A proline in an exposed loop is the landmark of this site on the head GIN domain-containing protein from Rhodoferax. Beside it run a short glycine-serine turn and a longer loop of mixed hydrophobic and polar residues. The binder is an 82-residue miniprotein that faces them with two helices.

Target sequence: MFFTSNGIKHATSIFACMVGLAGFPAIVHAQAVAGSNDVAGHGVAVTEARKVRPFNGIRLEAPSGDVVYTVGGAQSVSISAQKNVLPLIVTSVEGGILIIKVHGVMLPNEPVRLVMTGPSLDTLHITGSGRIEMTGAKGAAIHATLSGSGDISVAGQVDALVLDLSGSGSIKASSVKSKSVTVTLSGSGNISAQASQKARVVLSGSGNVGISGNPNVRSVEKNGAGQVSFVE

Starting binder: NKIKIDLTKKEAEDLLFLLQEMYMKAFKALRKIESKSDHSGKGSKKRIKRIEAILPILREMALEIYNYIEENKDSFSDDDDQ

Predicted complex (target, then binder):
Amino acid sequence: MFFTSNGIKHATSIFACMVGLAGFPAIVHAQAVAGSNDVAGHGVAVTEARKVRPFNGIRLEAPSGDVVYTVGGAQSVSISAQKNVLPLIVTSVEGGILIIKVHGVMLPNEPVRLVMTGPSLDTLHITGSGRIEMTGAKGAAIHATLSGSGDISVAGQVDALVLDLSGSGSIKASSVKSKSVTVTLSGSGNISAQASQKARVVLSGSGNVGISGNPNVRSVEKNGAGQVSFVE
Amino acid sequence: NKIKIDLTKKEAEDLLFLLQEMYMKAFKALRKIESKSDHSGKGSKKRIKRIEAILPILREMALEIYNYIEENKDSFSDDDDQ
């Protein structure tokens, strides 16, 4: 007897209900697996520097983690997490992108924090419920992609913003002075941005998109009950 | 007497990722409630109790799914998913 592999998009609601029902296996298994507490995070957070090759983008592919990136200065990457959690957090640079992943099972009970400095990034990508905040952004363009329920926040000034959100998270870019913005939102999340010249918005679902800056060129395609607002 | 669920590799990995997300969100919620209150009302104490009851369930489910993935990693056929 199988669930179909096509059920994953409904999985958040079904698996949240199944988490409540899964108490049967968890109760029995907890009596048999007395050592399961060994994988949960313990102790206070400690800070570790990560020496990585130069990068101009971030992919946060961990179940949790809060990235604070300040544009300016020499490249620096530091992670603060519980001592038994730190080795599970894998950082690598591939194609100029810092990839942050988890090896094994990461169950922290204190925040996982990543503090970074360096040149302005042109690519921000989150899968899941993590957070990236970048301040002091500058350059030609930023492409921010969020798949899930996390948050991306950016401030600064660029020529173009490309914002893609799938899910229920938030992309907050209204503190970026930009000339043009392209927004794709699929789901129930929220996107805010500022554009002085052009805005293109594709909204599918029940989410909200707010564009400030009074752009003269506007293109809006809306498929669903969501809202697109041009706020002044 | 239990419900048996067979998962593809992708489904098991997605579930493990979700369980880990929920675990950390539960702790963030708990810490937020506890940081506000030397004088929590009955509603806050009830929420704390519910969150604390869920945490070990989420942990055990995450470990079971991880062990399932590890026990079956040689049996999974990545090429057949194409």

All structures and binding effects here are computed, not measured, and may be mistaken.

At the start, the binder's first helix sets Phe17, Gln20 and Glu21 around that proline, the target's Pro63. Its second helix reaches the target's Val39 and the long loop around Leu107. Every substitution below is in the binder.

## Round 1: Leu55Lys + Ile65Ala

With Leu55Lys + Ile65Ala, predicted association is favored over the starting design. Neither original residue in the second helix has a steady target contact, but Lys55 hydrogen-bonds to the target's Asn109, which suits a long, polar side chain. Ala65 stays uninvolved.

The pose shifts: binder Tyr23 also bonds to Asn109, Phe27 gains packing on target Glu110, and Arg31 loses its bond to the Asn109 backbone. The new polar contacts plausibly help, though the substitutions are not tested separately. Both go into the running best.

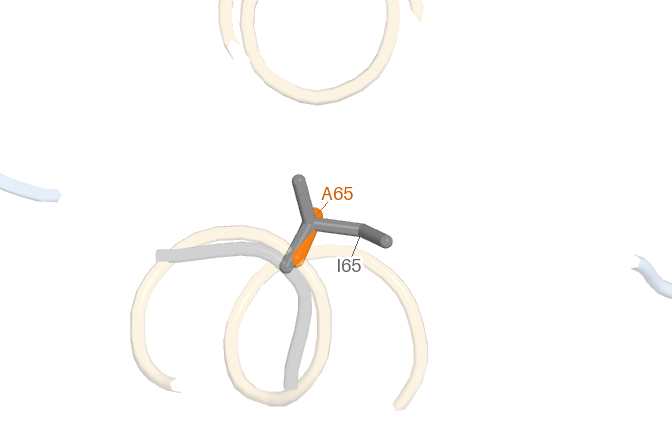
Ile65Ala, with the old binder laid onto the new pose, the old side chain gray and the new one orange; target residues, blue in these close-ups, are too distant to appear here. Dashes in these pictures mark polar contacts in a single prediction; the text follows the consensus of the predictions, so the two can differ.

## Round 2: Gln20Arg + Glu21Tyr + Phe27Gln

Gln20Arg + Glu21Tyr + Phe27Gln is predicted to bind far more loosely than the running best, with no reliable placement on the target. In the running best, Gln20 bonds to the backbone of target Met106, Glu21 bonds to both the backbone and side chain of Ser129, and Phe27 rests on target residues 109 to 111. Bulkier residues beside Pro63 may disrupt those bonds, but no single substitution can be blamed.

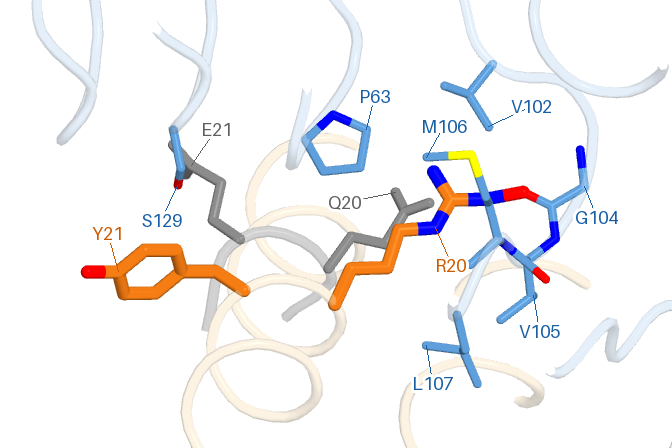
Gln20Arg and Glu21Tyr near target Pro63, Met106, Leu107 and Ser129.

## Round 3: Glu71Arg

The computed affinity of Glu71Arg comes out about even with the running best. Neither side chain holds a steady target contact from this spot in the second helix, which probably explains why reversing the charge matters so little. The pose shifts and binder Ile3 meets target Ile8, but the substitution is not kept.

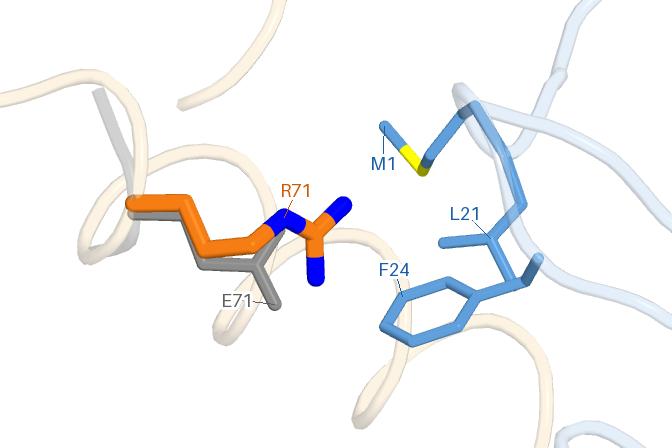
Glu71Arg, with the old binder laid onto the new pose, near target Met1, Leu21 and Phe24.

## Round 4: Glu21Gln + Lys25Arg + Glu71Leu

The modelled interface of Glu21Gln + Lys25Arg + Glu71Leu is worse than that of the running best. Gln21 keeps its packing on target Pro63 and one hydrogen bond to Ser129, but loses the backbone bond and its packing on Gly128 and Ser129. Binder Tyr23 also stops packing on target Asn109.

Arg25, like the lysine, only grazes the target, and position 71 remains out of contact. I suspect position 21, since a carboxylate accepts hydrogen bonds through two oxygens and an amide through only one.

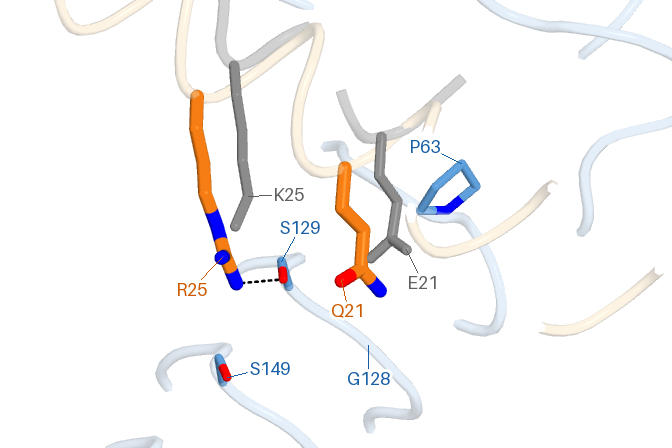
Glu21Gln and Lys25Arg beside target Pro63, Gly128, Ser129 and Ser149.

## Round 5: Met24Ser

For the binder carrying Met24Ser, association is predicted to be favored over the running best. Met24, in the first helix, packs on the target's Ser64 and Pro108. Serine gives up that packing and hydrogen-bonds to Ser64 as the pose adjusts. A small hydroxyl apparently suits this polar spot better than a long hydrophobic chain, and Ser24 is carried forward.

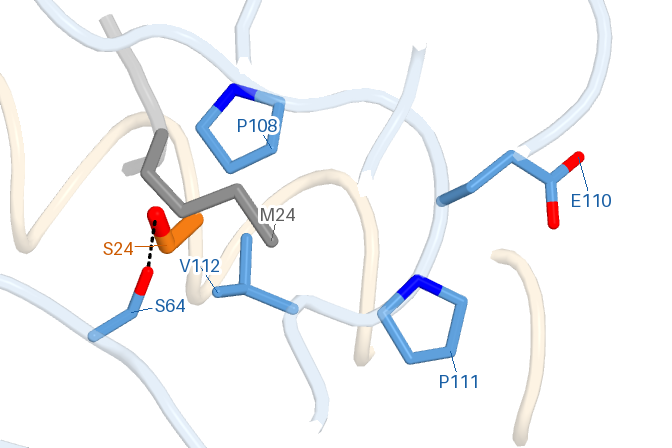
Met24Ser among target Ser64, Pro108, Glu110 and Pro111.

## Round 6: Lys2Met

Lys2Met is expected to bind about as tightly as the running best. On the binder's first strand, Lys2 lies against target Phe2 and Thr4, whereas methionine meets His29 in a shifted pose. One peripheral contact seems as useful as another, and the lysine stays.

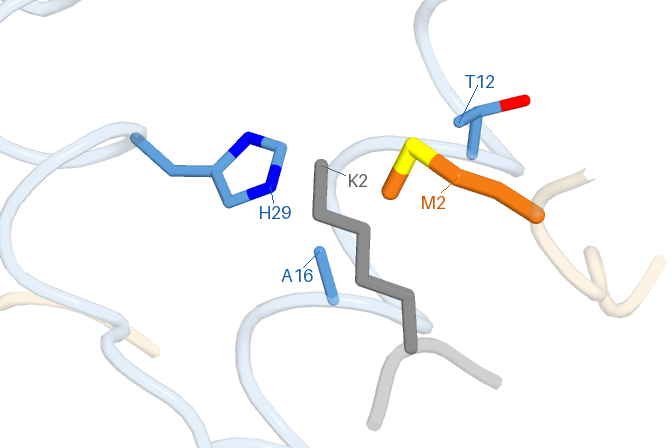
Lys2Met, with the old binder laid onto the new pose, near target Thr12, Ala16 and His29.

## Round 7: Arg59Lys + Ser75Lys

The predicted affinity of Arg59Lys + Ser75Lys comes out level with the running best. Arg59 hydrogen-bonds to target Ser36 and Asn37 and packs on Ser36 and Leu107. Lysine keeps the Leu107 contact and trades the rest for a salt bridge with Asp38, while position 75 has no steady contact either way.

As the pose moves, binder Leu19 and Met61 reach target Phe15, and Lys2 leaves target Phe2. The exchanges appear to cancel, and the pair is set aside.

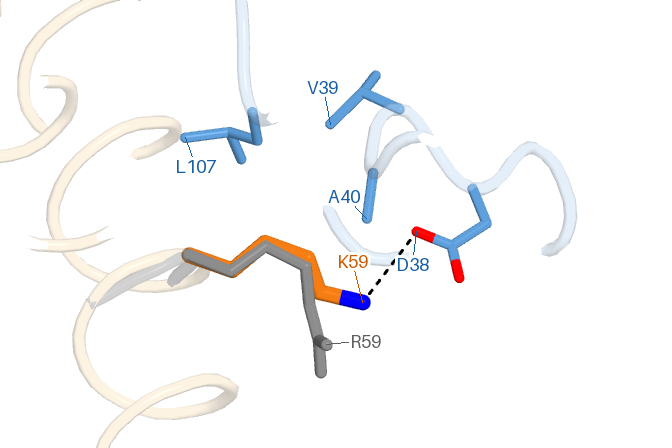
Arg59Lys, with the old binder laid onto the new pose, beside target Asp38, Val39 and Leu107.

## Round 8: Phe27Ala + Arg59Lys + Leu63Val

Phe27Ala + Arg59Lys + Leu63Val gives a better modelled interface than the running best. All three side chains shrink. Ala27 keeps target Asn109 but releases Glu110 and Pro111. Lys59 packs on Val39 and Leu107 without the arginine's hydrogen bonds, and Val63 keeps Val39 while leaving Ser36.

In the shifted pose, binder Lys25 bonds to target Ser129. Arg31 regains the Asn109 backbone and swaps its salt bridge with Glu110 for packing. Less bulk may let the helices seat better, but the credit belongs to the group, and all three are kept.

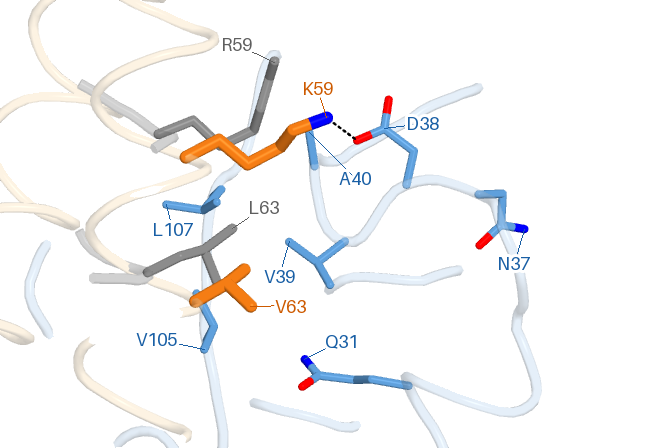
Arg59Lys and Leu63Val near target Asp38, Val39, Val105 and Leu107.

## Round 9: Lys25Ala

With Lys25Ala, predicted association is on par with the running best. Alanine loses the lysine's hydrogen bond to target Ser129, and the pose shifts. A bond from a flexible lysine at the edge of the site probably contributes little, as water can take its place. The running best is unchanged.

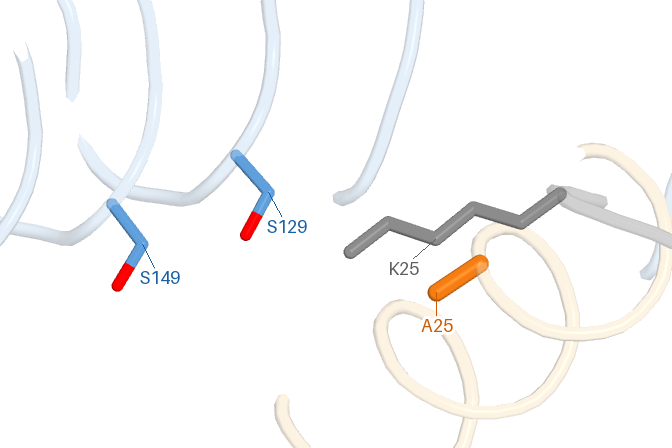
Lys25Ala opposite target Ser129 and Ser149.

## Round 10: Ala62Phe

Ala62Phe is predicted to be a far looser binder than the running best, and no convincing complex emerges. Ala62, in the second helix, only brushes target Val105 and Leu107. That light contact might suggest a pocket to fill, but the likelier reading is a narrow gap with no room for a phenyl ring.

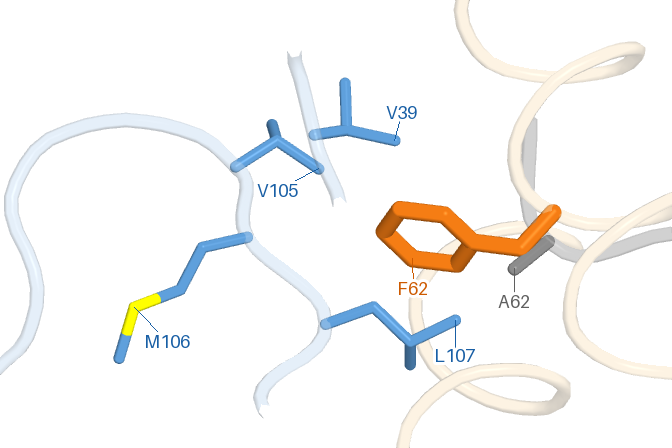
Ala62Phe against target Val39, Val105, Met106 and Leu107.

## Round 11: Ser37Pro

The computed affinity of Ser37Pro comes out roughly even with the running best. This position lies in a binder loop, where neither residue steadily touches the target. Proline's backbone restriction seems tolerated despite a shift in pose, but it is not retained.

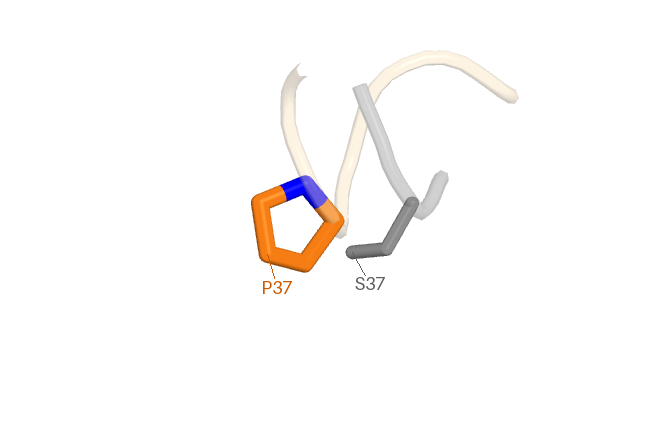
Ser37Pro, with no target residue near enough to draw.

## Round 12: Ala29Glu + Glu64Asp

The modelled interface of Ala29Glu + Glu64Asp is about equal to that of the running best. Position 29 has no steady target contact before or after. Glu64 skims target Met1 and Phe2, and the shorter aspartate skims only Met1. The pose moves, but little seems at stake at either position, and neither substitution is kept.

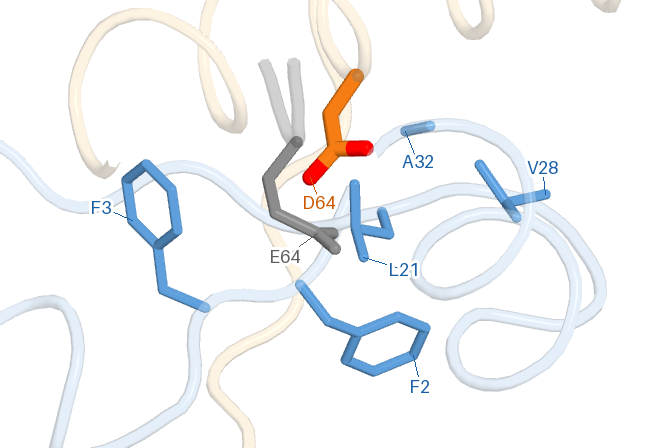
Glu64Asp near target Phe2, Phe3 and Leu21.

## Round 13: Leu15Phe + Phe17Ile

For Leu15Phe + Phe17Ile, predicted association is disfavored relative to the running best. Phe17 spreads across target Glu61, Ala62, Pro63, Thr127 and Gly128, whereas isoleucine only just reaches Pro63. Position 15 loses its faint contact with target Met1 and Phe3.

In the altered pose, binder Glu21 gains packing on target Gly128 and Lys25 loses its bond to Ser129. The missing ring at 17 is the probable cause, since a flat aromatic face covers this shallow surface better than a branched chain, although the pair is only tested together.

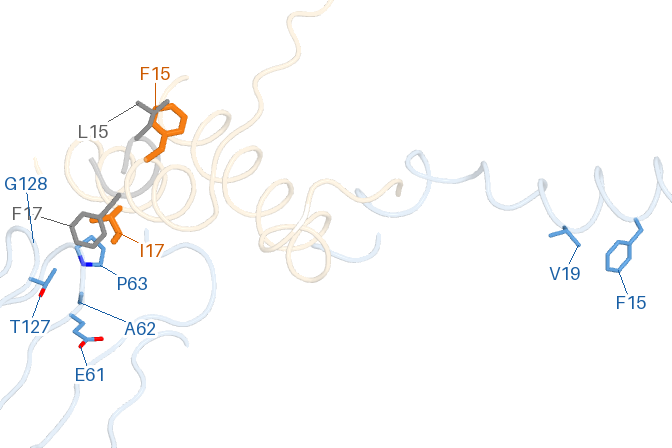
Phe17Ile and Leu15Phe, with target Glu61, Ala62, Pro63, Thr127 and Gly128.

## Round 14: Gln20Arg + Tyr23Phe + Glu60Gly

Gln20Arg + Tyr23Phe + Glu60Gly is expected to bind far more loosely than the running best, and its position on the target is uncertain. Gln20 normally fits between target Pro63 and Leu107 while bonding to the Met106 backbone. Phenylalanine at 23 lacks the hydroxyl that can bond to Asn109. Glu60 only grazes target Thr4, but glycine may weaken the helix.

Gln20Arg is shared with round 2, which makes it a suspect without proving the case.

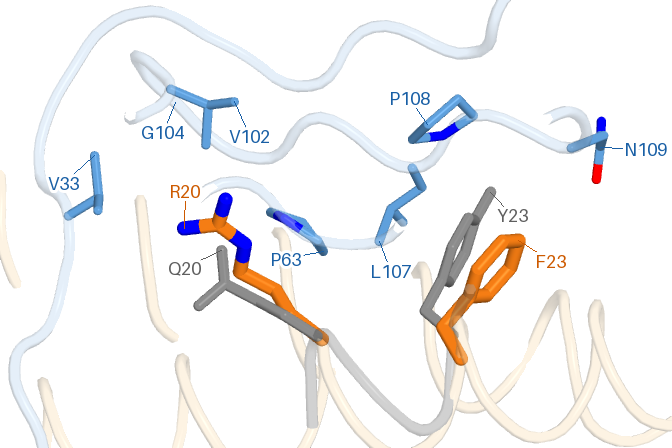
Gln20Arg and Tyr23Phe near target Pro63, Leu107, Pro108 and Asn109.

## Round 15: Lys25Ala + Ile57Val

The predicted affinity of Lys25Ala + Ile57Val comes out even with the running best. The bond to target Ser129 again disappears as the pose shifts, and position 57 has no steady target contact with either side chain. This supports the view that Lys25 is dispensable, though neither substitution is adopted.

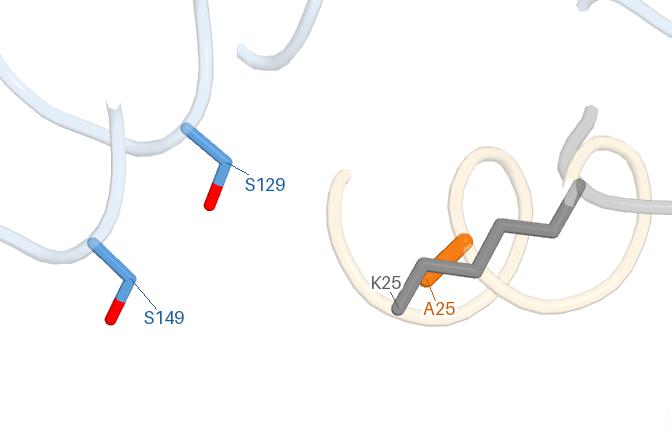
Lys25Ala facing target Ser129 and Ser149.

## Round 16: Lys2Glu + Leu18Gln

Lys2Glu + Leu18Gln gives a modelled interface comparable to the running best. Position 2 exchanges packing on target Phe2 for a glancing contact with Ile8 in a shifted pose. Position 18, in the first helix, stays clear of the target. Both appear permissive, and the running best stands.

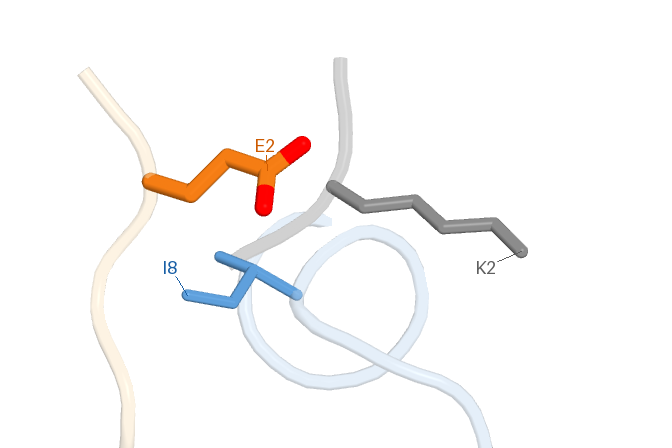
Lys2Glu, with the old binder laid onto the new pose, near target Ile8.

## The final design

The best design overall comes from round 8 and carries Met24Ser + Phe27Ala + Leu55Lys + Arg59Lys + Leu63Val + Ile65Ala. It is predicted to bind far better than the start, with a confidently modelled interface.

Final binder: NKIKIDLTKKEAEDLLFLLQEMYSKAAKALRKIESKSDHSGKGSKKRIKRIEAIKPILKEMAVEAYNYIEENKDSFSDDDDQ

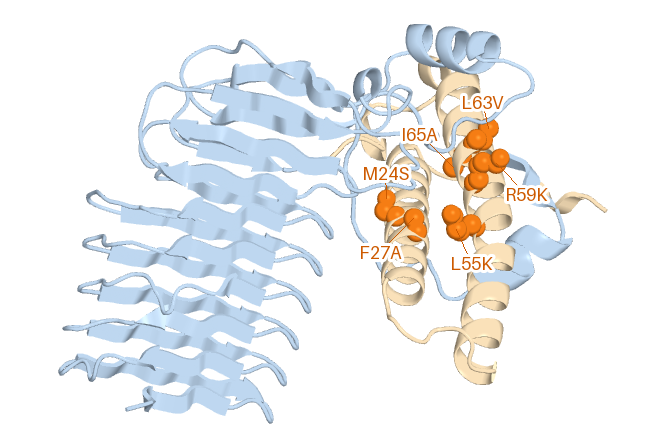
The final complex, with the target pale blue, the binder pale orange and the side chains that differ from the start as orange spheres.

## What this target wants

The predictions favor a first helix that surrounds target Pro63 with an aromatic ring at binder position 17, a glutamine at 20 to reach the Met106 backbone, and a carboxylate at 21 to grip Ser129. These preferences are inferred from grouped substitutions. The clearest single gain is a small hydroxyl at 24, facing target Ser64.

Along the target's long loop, they favor hydrogen-bonding partners for Asn109, supplied by binder Tyr23, Arg31 and Lys55. Binder Lys59, Val63 and Tyr66 cover target Val39, Leu107, Gly104 and Val105, and smaller residues at 27, 59 and 63 are favored as a set. Binder positions 2, 25, 37 and 71 look tolerant of change.

The predictions argue against bulk at binder position 62, where alanine fits, and more tentatively against arginine at 20, losing the ring at 17 or replacing the acid at 21.